Side-chain edits in a minibinder against a tetratricopeptide repeat protein

The target is a tetratricopeptide repeat-containing protein from Desulfobulbaceae. Its site comprises a methionine-rich helix, the preceding loop and part of the hydrophobic N-terminal segment.

Target sequence: MQKLLFALFLLAMSAGSAAAHGDISKLPDSVQIMQYKMLLYMDANDAETKNNLAMAYVRTKQLDLAVQELEGVLKKDTSNFDALDGMGIILLKQKKADEALKYLERALAINDKDAMLHVHFSLVHEQLKQAEQATAALKKAGELAPGPEGAAAVQNEIKLISQS

Starting minibinder, 87 residues: MLEEVKEKLKKYSDSGDEEIKSMVKDVIEFLEKLENSDLSFEEIEKSLIKIFKKYKEAFLKSKKPPYDDIFFLANEYVVKKLVKREQ

A model of the two together, with the target as the first chain:
Amino acid sequence: MQKLLFALFLLAMSAGSAAAHGDISKLPDSVQIMQYKMLLYMDANDAETKNNLAMAYVRTKQLDLAVQELEGVLKKDTSNFDALDGMGIILLKQKKADEALKYLERALAINDKDAMLHVHFSLVHEQLKQAEQATAALKKAGELAPGPEGAAAVQNEIKLISQS
Amino acid sequence: MLEEVKEKLKKYSDSGDEEIKSMVKDVIEFLEKLENSDLSFEEIEKSLIKIFKKYKEAFLKSKKPPYDDIFFLANEYVVKKLVKREQ
């Protein structure tokens, strides 16, 4: 209880110290990594922070460290949507679409209405040379994330994953 | 600036017990080192963890703001410094 309250207080103070850096996710990736690691030192069981740290590791091309964090989440919660989806992202970046599909299908069983998950399926199908399924998945993603902001989010996600 | 943060930290030291004075001293020494040296992200992280470990029982048992506020001031300065470095 106090460790969690302290961790939330630390996060709030860090977010409130600069308007341009109102939350950790808006800081540069290297700074995000340091801040998330500090939070996990205070509360090692925070799955959301582990998932956020893993994604910062993905963006900084530290895929081994990203896997380590996500596997830690899945060991305690085998049905954690964000951790399953994150494993899929990592495997897609490693060009291991067959393995990515296993994790992404488990994520889909939990929530089939996440637009970015369907972007990840589109990229799996693209790597597997399944053009019709890739097109269908991308269309589904567009339906779940409509409008200019949704379209931008889809393109940013494709860029993140397709970029080596 | 560092001097602004040091002034805030010294106010805690002036009204605090010996453990608070010790924490303020450790934090000021670290922040001066951060300002005057090109510490790596790893070195900065280890220094913050070392300070947290040293005062951990005070953090956990204390509902008193001074320990939390002192650490947050240090972390706030670190974040600002690192964000500027990344630009």
């Amino acid at each position: 209880m106090q460790k969690l309250l302290f961790a939330l207080f630390l996060l709030a103070m860090s977010a409130g110290s600069a308007a341009a850096h109102g939350d950790i996710s808006k800081l540069p990736d290297s700074v995000q990594i340091m801040q998330y690691k500090m939070l996990l030192y205070m509360d090692a069981n925070d799955a959301e922070t582990k998932n956020n740290l893993a994604m910062a590791y993905v963006r900084t091309k530290q895929l081994d460290l990203a896997v380590q964090e996500l596997e830690g989440v899945l060991k305690k919660d085998t049905s954690n949507f964000d951790a399953l989806d994150g494993m899929g992202i990592i495997l897609l970046k490693q060009k291991k679409a067959d393995e990515a599909l296993k994790y992404l299908e488990r994520a889909l069983a939990i929530n089939d209405k996440d637009a970015m998950l369907h972007v990840h399926f589109s990229l799996v199908h693209e790597q597997l040379k399944q053009a019709e399924q890739a097109t269908a998945a991308l269309k589904k993603a567009g339906e779940l994330a409509p409008g200019p902001e949704g379209a931008a989010a889809v393109q940013n996600e494709i860029k993140l994953i397709s970029q080596s | 600036m560092l001097e602004e943060v040091k002034e805030k930290l010294k106010k805690y030291s002036d009204s605090g017990d010996e453990e608070i004075k010790s924490m303020v001293k450790d934090v000021i020494e670290f922040l001066e080192k951060l300002e005057n040296s090109d510490l790596s992200f790893e070195e900065i992280e280890k220094s913050l963890i070392k300070i947290f470990k040293k005062y951990k029982e005070a953090f956990l048992k204390s509902k008193k703001p001074p320990y939390d506020d002192i650490f947050f001031l240090a972390n706030e300065y670190v974040v600002k410094k690192l964000v500027k470095r990344e630009q």

The binder meets the site with its third and fourth helices. All structures and binding outcomes here are computational predictions rather than measurements.

The first mutant, F52L with F72G, makes for a better predicted binder and becomes the running best. In helix 3, Leu52 trades the target's Phe6 for Met38 while keeping Tyr41 and Met42, perhaps fitting between the methionines better than a ring. In helix 4, Gly72 gives up the target's Phe9, Leu10 and Met13. Neither edit can be credited alone.

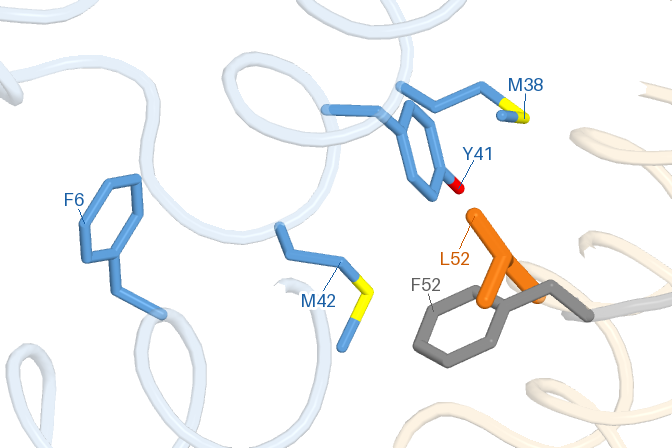
F52L beside target Phe6, Met38, Tyr41 and Met42, with the old side chain gray, the new orange and target residues blue. Only one of the repeated predictions is pictured each time, with dashes for its possible hydrogen bonds; the description keeps to bonds found in a majority of the models.

D38G with K80S leaves predicted binding about unchanged and is set aside. The pose shifts, but neither binder position, in a loop and helix 4 respectively, steadily touches the target before or after.

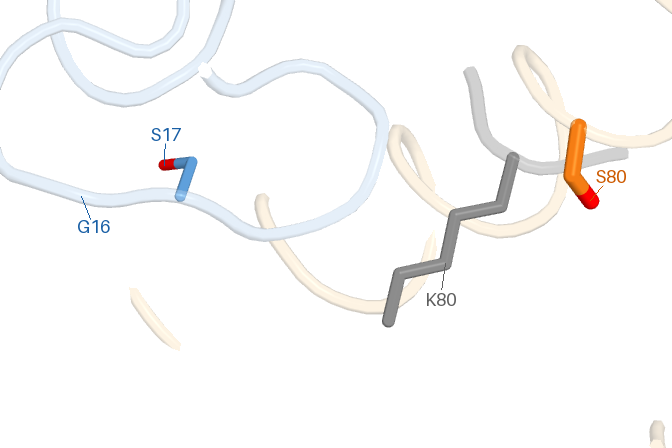
K80S near target Gly16 and Ser17.

For L52V with G72I, the prediction is binding greatly weakened relative to the running best. The shorter Val52 no longer reaches the target's Met38, which may leave a gap, and Ile72 adds bulk without finding a lasting partner.

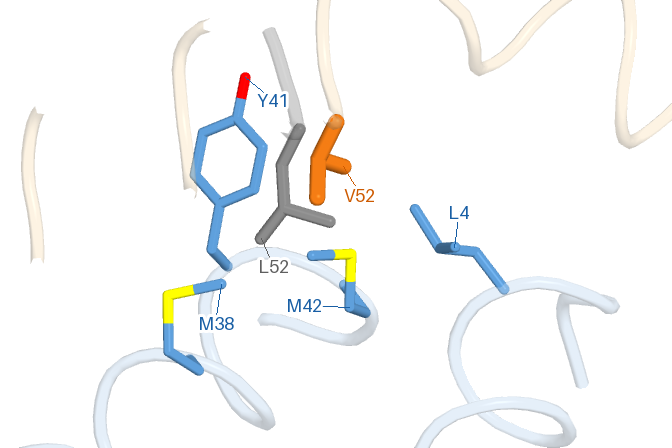
L52V with target Leu4, Met38, Tyr41 and Met42.

The L48V and V83R mutant's predicted affinity falls steeply. Binder Leu48 rests on target Met38, while Val83 grazes target Leu27, Pro28 and Val31. Shortening one and charging the other could disturb nonpolar packing, but the mutant cannot be placed reliably enough to tell.

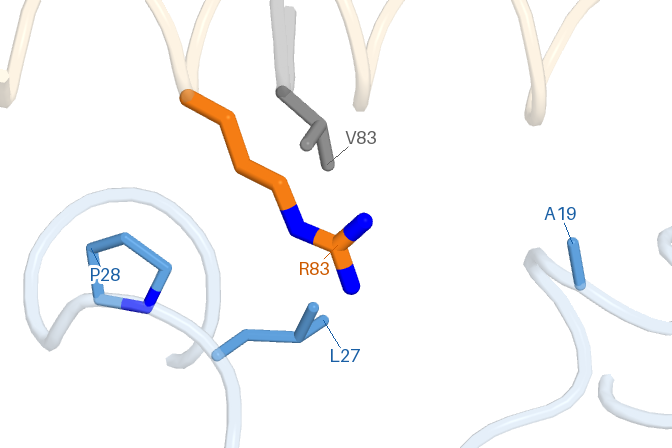
V83R near target Ala19, Leu27 and Pro28.

With F41Y and V83Y in place, the binder is predicted to roughly match the running best, which stays. In a shifted pose, Tyr41 keeps the target's Ser30 but loses Val31 and Met34, while Tyr83 settles against its Pro28. The changes may offset each other.

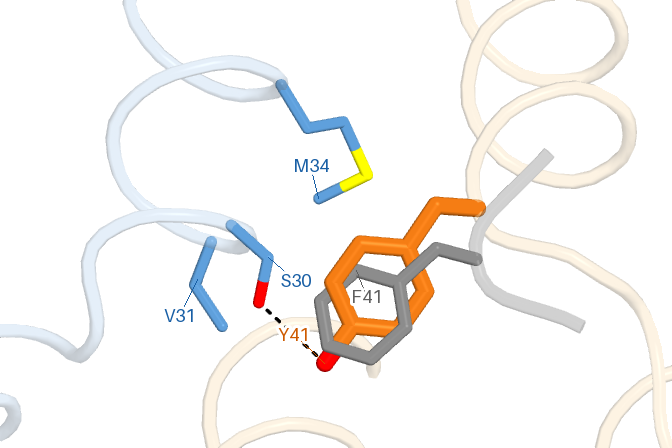
F41Y beside target Ser30, Val31 and Met34.

Against the running best, E76N about ties on predicted affinity and is not kept. Glu76 in helix 4 only brushes the target, whereas Asn76 meets its Met13 and hydrogen-bonds to its Ser17. That bond may merely replace one to water.

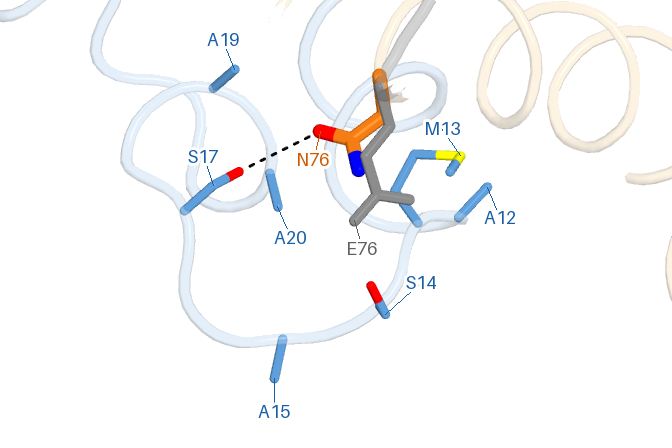
E76N among target residues including Ala12, Met13 and Ser17.

L48H with L60F, both in helix 3, makes for a worse predicted binder. The pose shifts, with His48 still against the target's Met38 and Phe60 engaging its Met42 more fully. Placing polar histidine against methionine is a plausible cost, though that edit is not isolated.

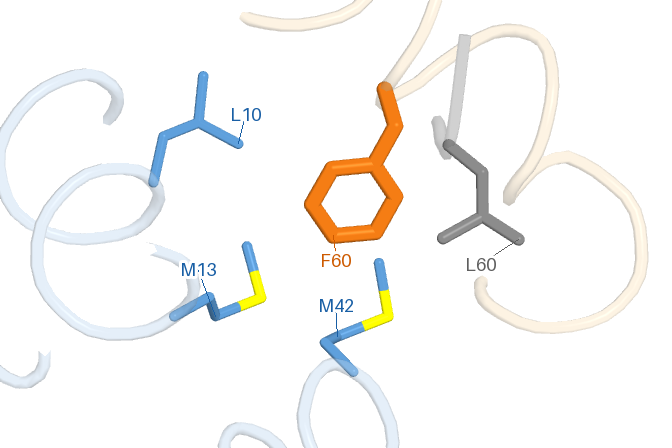
L60F with target Leu10, Met13 and Met42.

L60V leaves computed binding essentially unchanged and is dropped. Binder Leu60 only skims the target's Met1 and Met42, so valine probably sacrifices little by losing them.

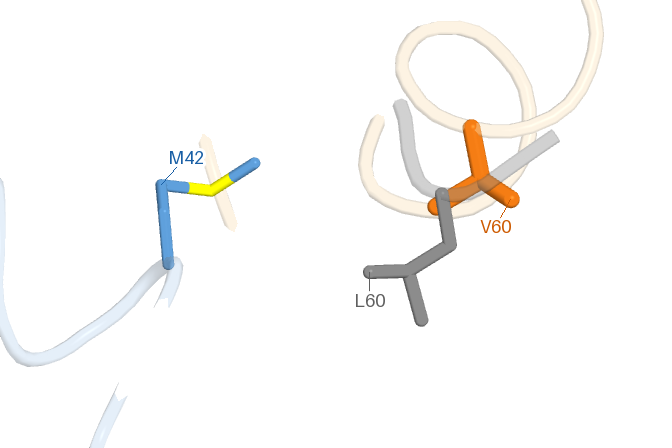
L60V near target Met42.

For L52A with E86D, predicted binding is far weaker than in the running best, and no dependable bound arrangement emerges. Alanine removes most of the side chain that meets the target's Met38, Tyr41 and Met42. Aspartate may also be too short to preserve binder Glu86's hydrogen bond to target Ser30.

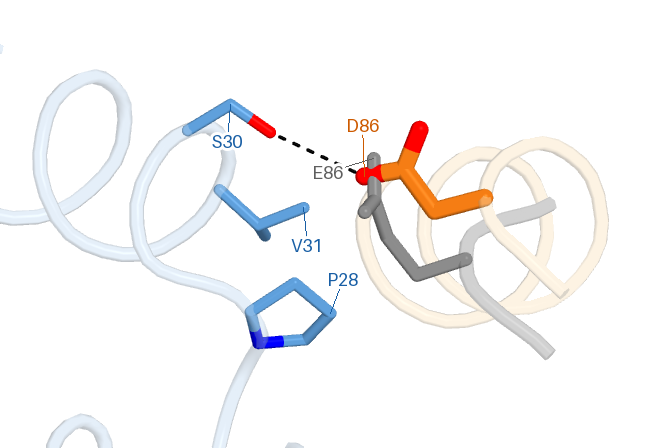
E86D beside target Pro28, Ser30 and Val31.

The K63R and L82F mutant's expected affinity drops sharply. Lys63, in a binder loop, has no stable target contact, while Leu82 in helix 4 lies against target Met34. Crowding by the new ring is possible, but the mutant's placement is too uncertain to show it.

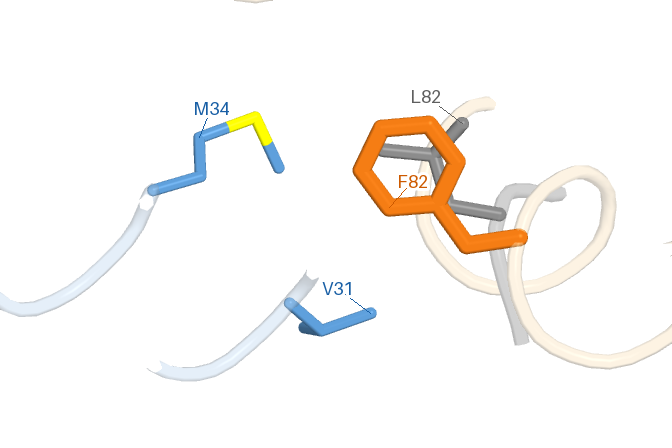
L82F beside target Val31 and Met34.

With E45N in place, the binder is predicted to fall far short of the running best. This helix 3 position still touches the target's Met34, but the shorter, neutral asparagine loses both packing and a salt bridge with its Lys37. As the edit stands alone, the charge pair is the likely explanation.

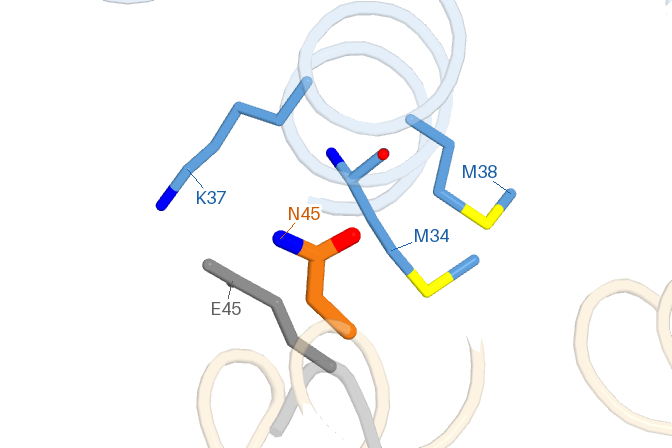
E45N with target Met34, Lys37 and Met38.

Against the running best, I49F wins on predicted affinity and is carried forward. In helix 3, Phe49 retains the target's Met38 and Tyr41 and adds Lys37, suggesting that a broad ring covers the lysine's hydrocarbon stem as well. Nearby, binder Leu48 gains target Met34, and binder Lys56 gains target Tyr41 and Met42. Binder Glu45 loses its packing against Lys37 but keeps the salt bridge.

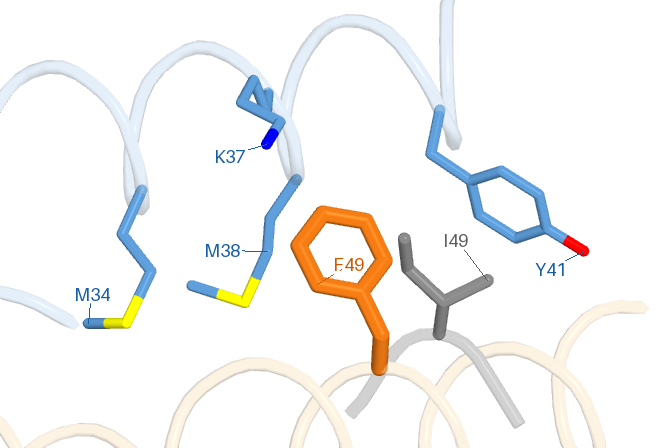
I49F with target Met34, Lys37, Met38 and Tyr41.

F49Y with L52V makes for a far worse predicted binder. Tyr49 loses the target's Tyr41, and Val52 again loses its Met38. Either could loosen the hydrophobic center of the interface.

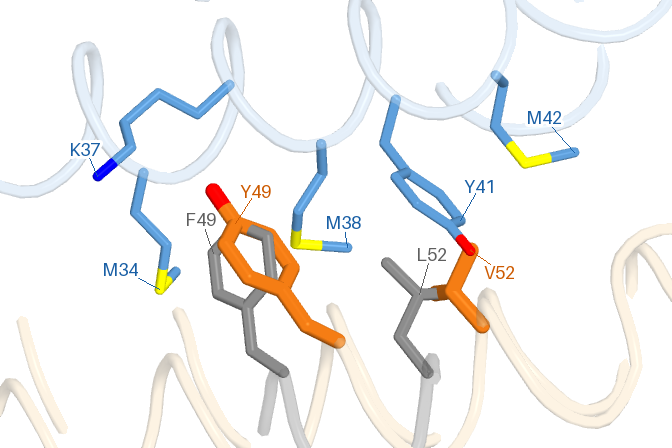
F49Y and L52V with target Met34, Lys37, Met38, Tyr41 and Met42.

F49Y with L82W greatly weakens modelled binding. Here Tyr49 keeps the phenylalanine's partners and hydrogen-bonds to the target backbone at Lys37 and Met38. Trp82 bonds to the target's Ser30 but leaves Met34, and binder Phe41 and Glu45 also lose packing. The new hydrogen bonds apparently fail to repay the poorer nonpolar fit.

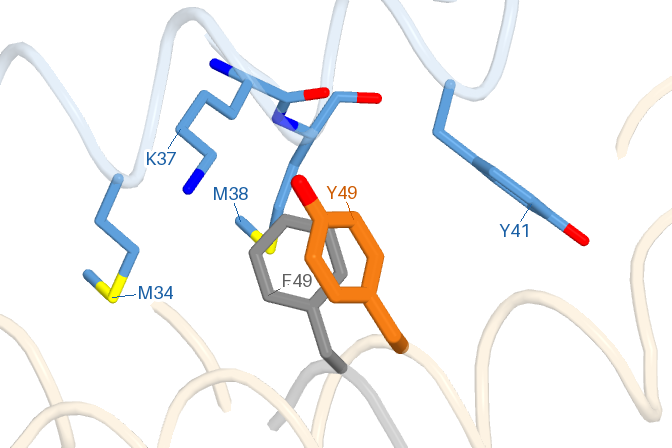
F49Y with target Met34, Lys37, Met38 and Tyr41.

For F49E with L82A, the prediction is much weaker binding than in the running best. In a shifted pose, Glu49 retains only the target's Met38, forming no salt bridge with Lys37, and Ala82 keeps target Val31 but loses Met34. Both edits remove hydrophobic surface, probably the main cost.

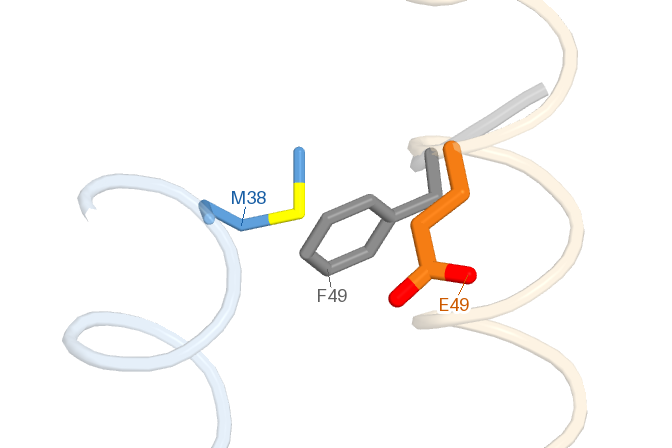
F49E near target Met38, with the old binder laid onto the new pose.

The V78A and K80A mutant's predicted affinity increases, making it the running best. In helix 4, Val78 lightly touches the target's Met34, and Lys80 its Gly16 and Ser17, whereas neither alanine holds a contact. The pose shifts, so trimming may let the helix settle differently, but the contacts do not explain the gain.

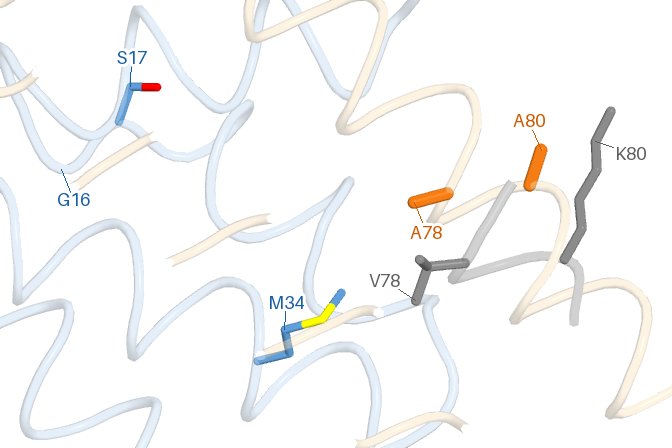
V78A and K80A with target Gly16, Ser17 and Met34.

With K10R and D14N in place, the binder is expected to perform about as well as the running best, which is retained. The pose moves, but both positions lie in helix 1, away from the target.

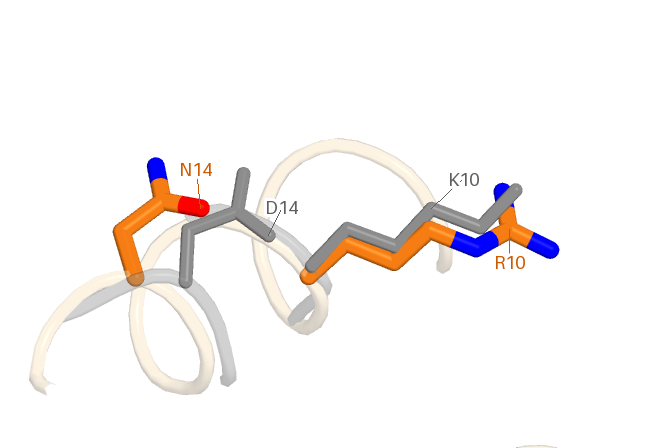
K10R and D14N, with the old binder laid onto the new pose and no target residue close enough to draw.

Against the running best, D68P roughly ties on computed affinity and is not adopted. In helix 4, Asp68 leans on the target's Phe6, while Pro68 just reaches its Met13. The pose shifts and binder Leu48 loses target Met38, so the contacts give no clear reason for the tie.

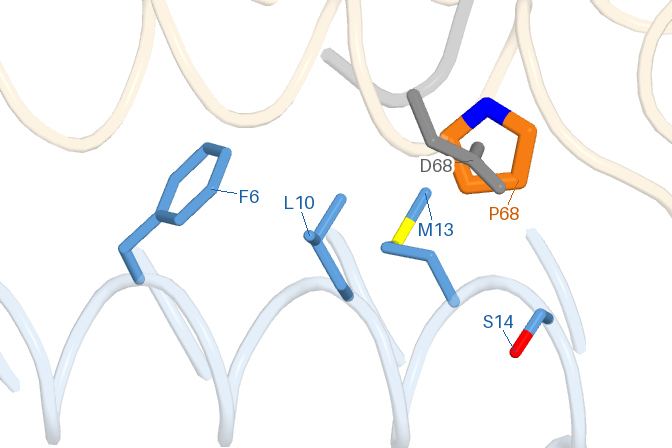
D68P with target Phe6, Leu10, Met13 and Ser14.

The overall best design carries I49F, F52L, F72G, V78A and K80A. It has a confidently modelled interface and is predicted to bind far better than the start.

Final sequence: MLEEVKEKLKKYSDSGDEEIKSMVKDVIEFLEKLENSDLSFEEIEKSLFKILKKYKEAFLKSKKPPYDDIFGLANEYAVAKLVKREQ

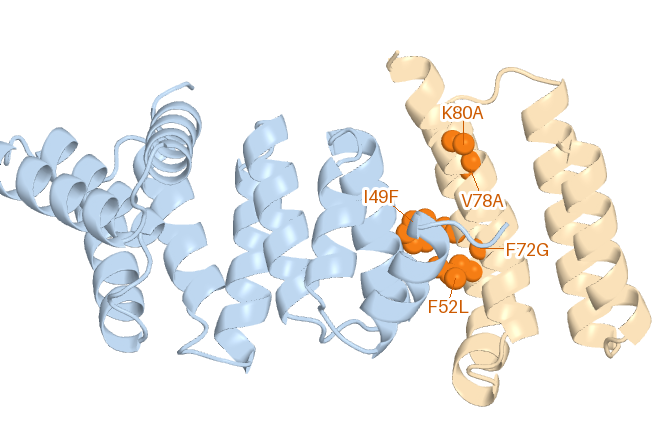
The final complex, with the target pale blue, the binder pale orange and side chains that differ from the start as orange spheres.

The predictions favor a closely fitted nonpolar surface over the target's Met34, Met38, Tyr41 and Met42, with a negative charge beside its Lys37. On binder helix 3, single edits give the clearest support to glutamate at 45 and phenylalanine at 49. Paired edits suggest leucine at 48, at 52, where it reaches target Met38, and at 82 in helix 4, against target Val31 and Met34. Binder Phe71, Val79 and Asn75, the last hydrogen-bonded to target Gln35, also line the interface but remain untested.

At the margins, the predictions favor or accept small residues at binder positions 72, 78 and 80, and are indifferent to the edits tried at 68 and 76. They argue against losing the Glu45 salt bridge and, less certainly because those edits come in pairs, against shortening the leucines at 48, 52 and 82, putting polar groups at 48 or 49, or placing an aromatic ring at 82. Added hydrogen bonds bring no predicted gain here and appear to be no substitute for hydrophobic fit.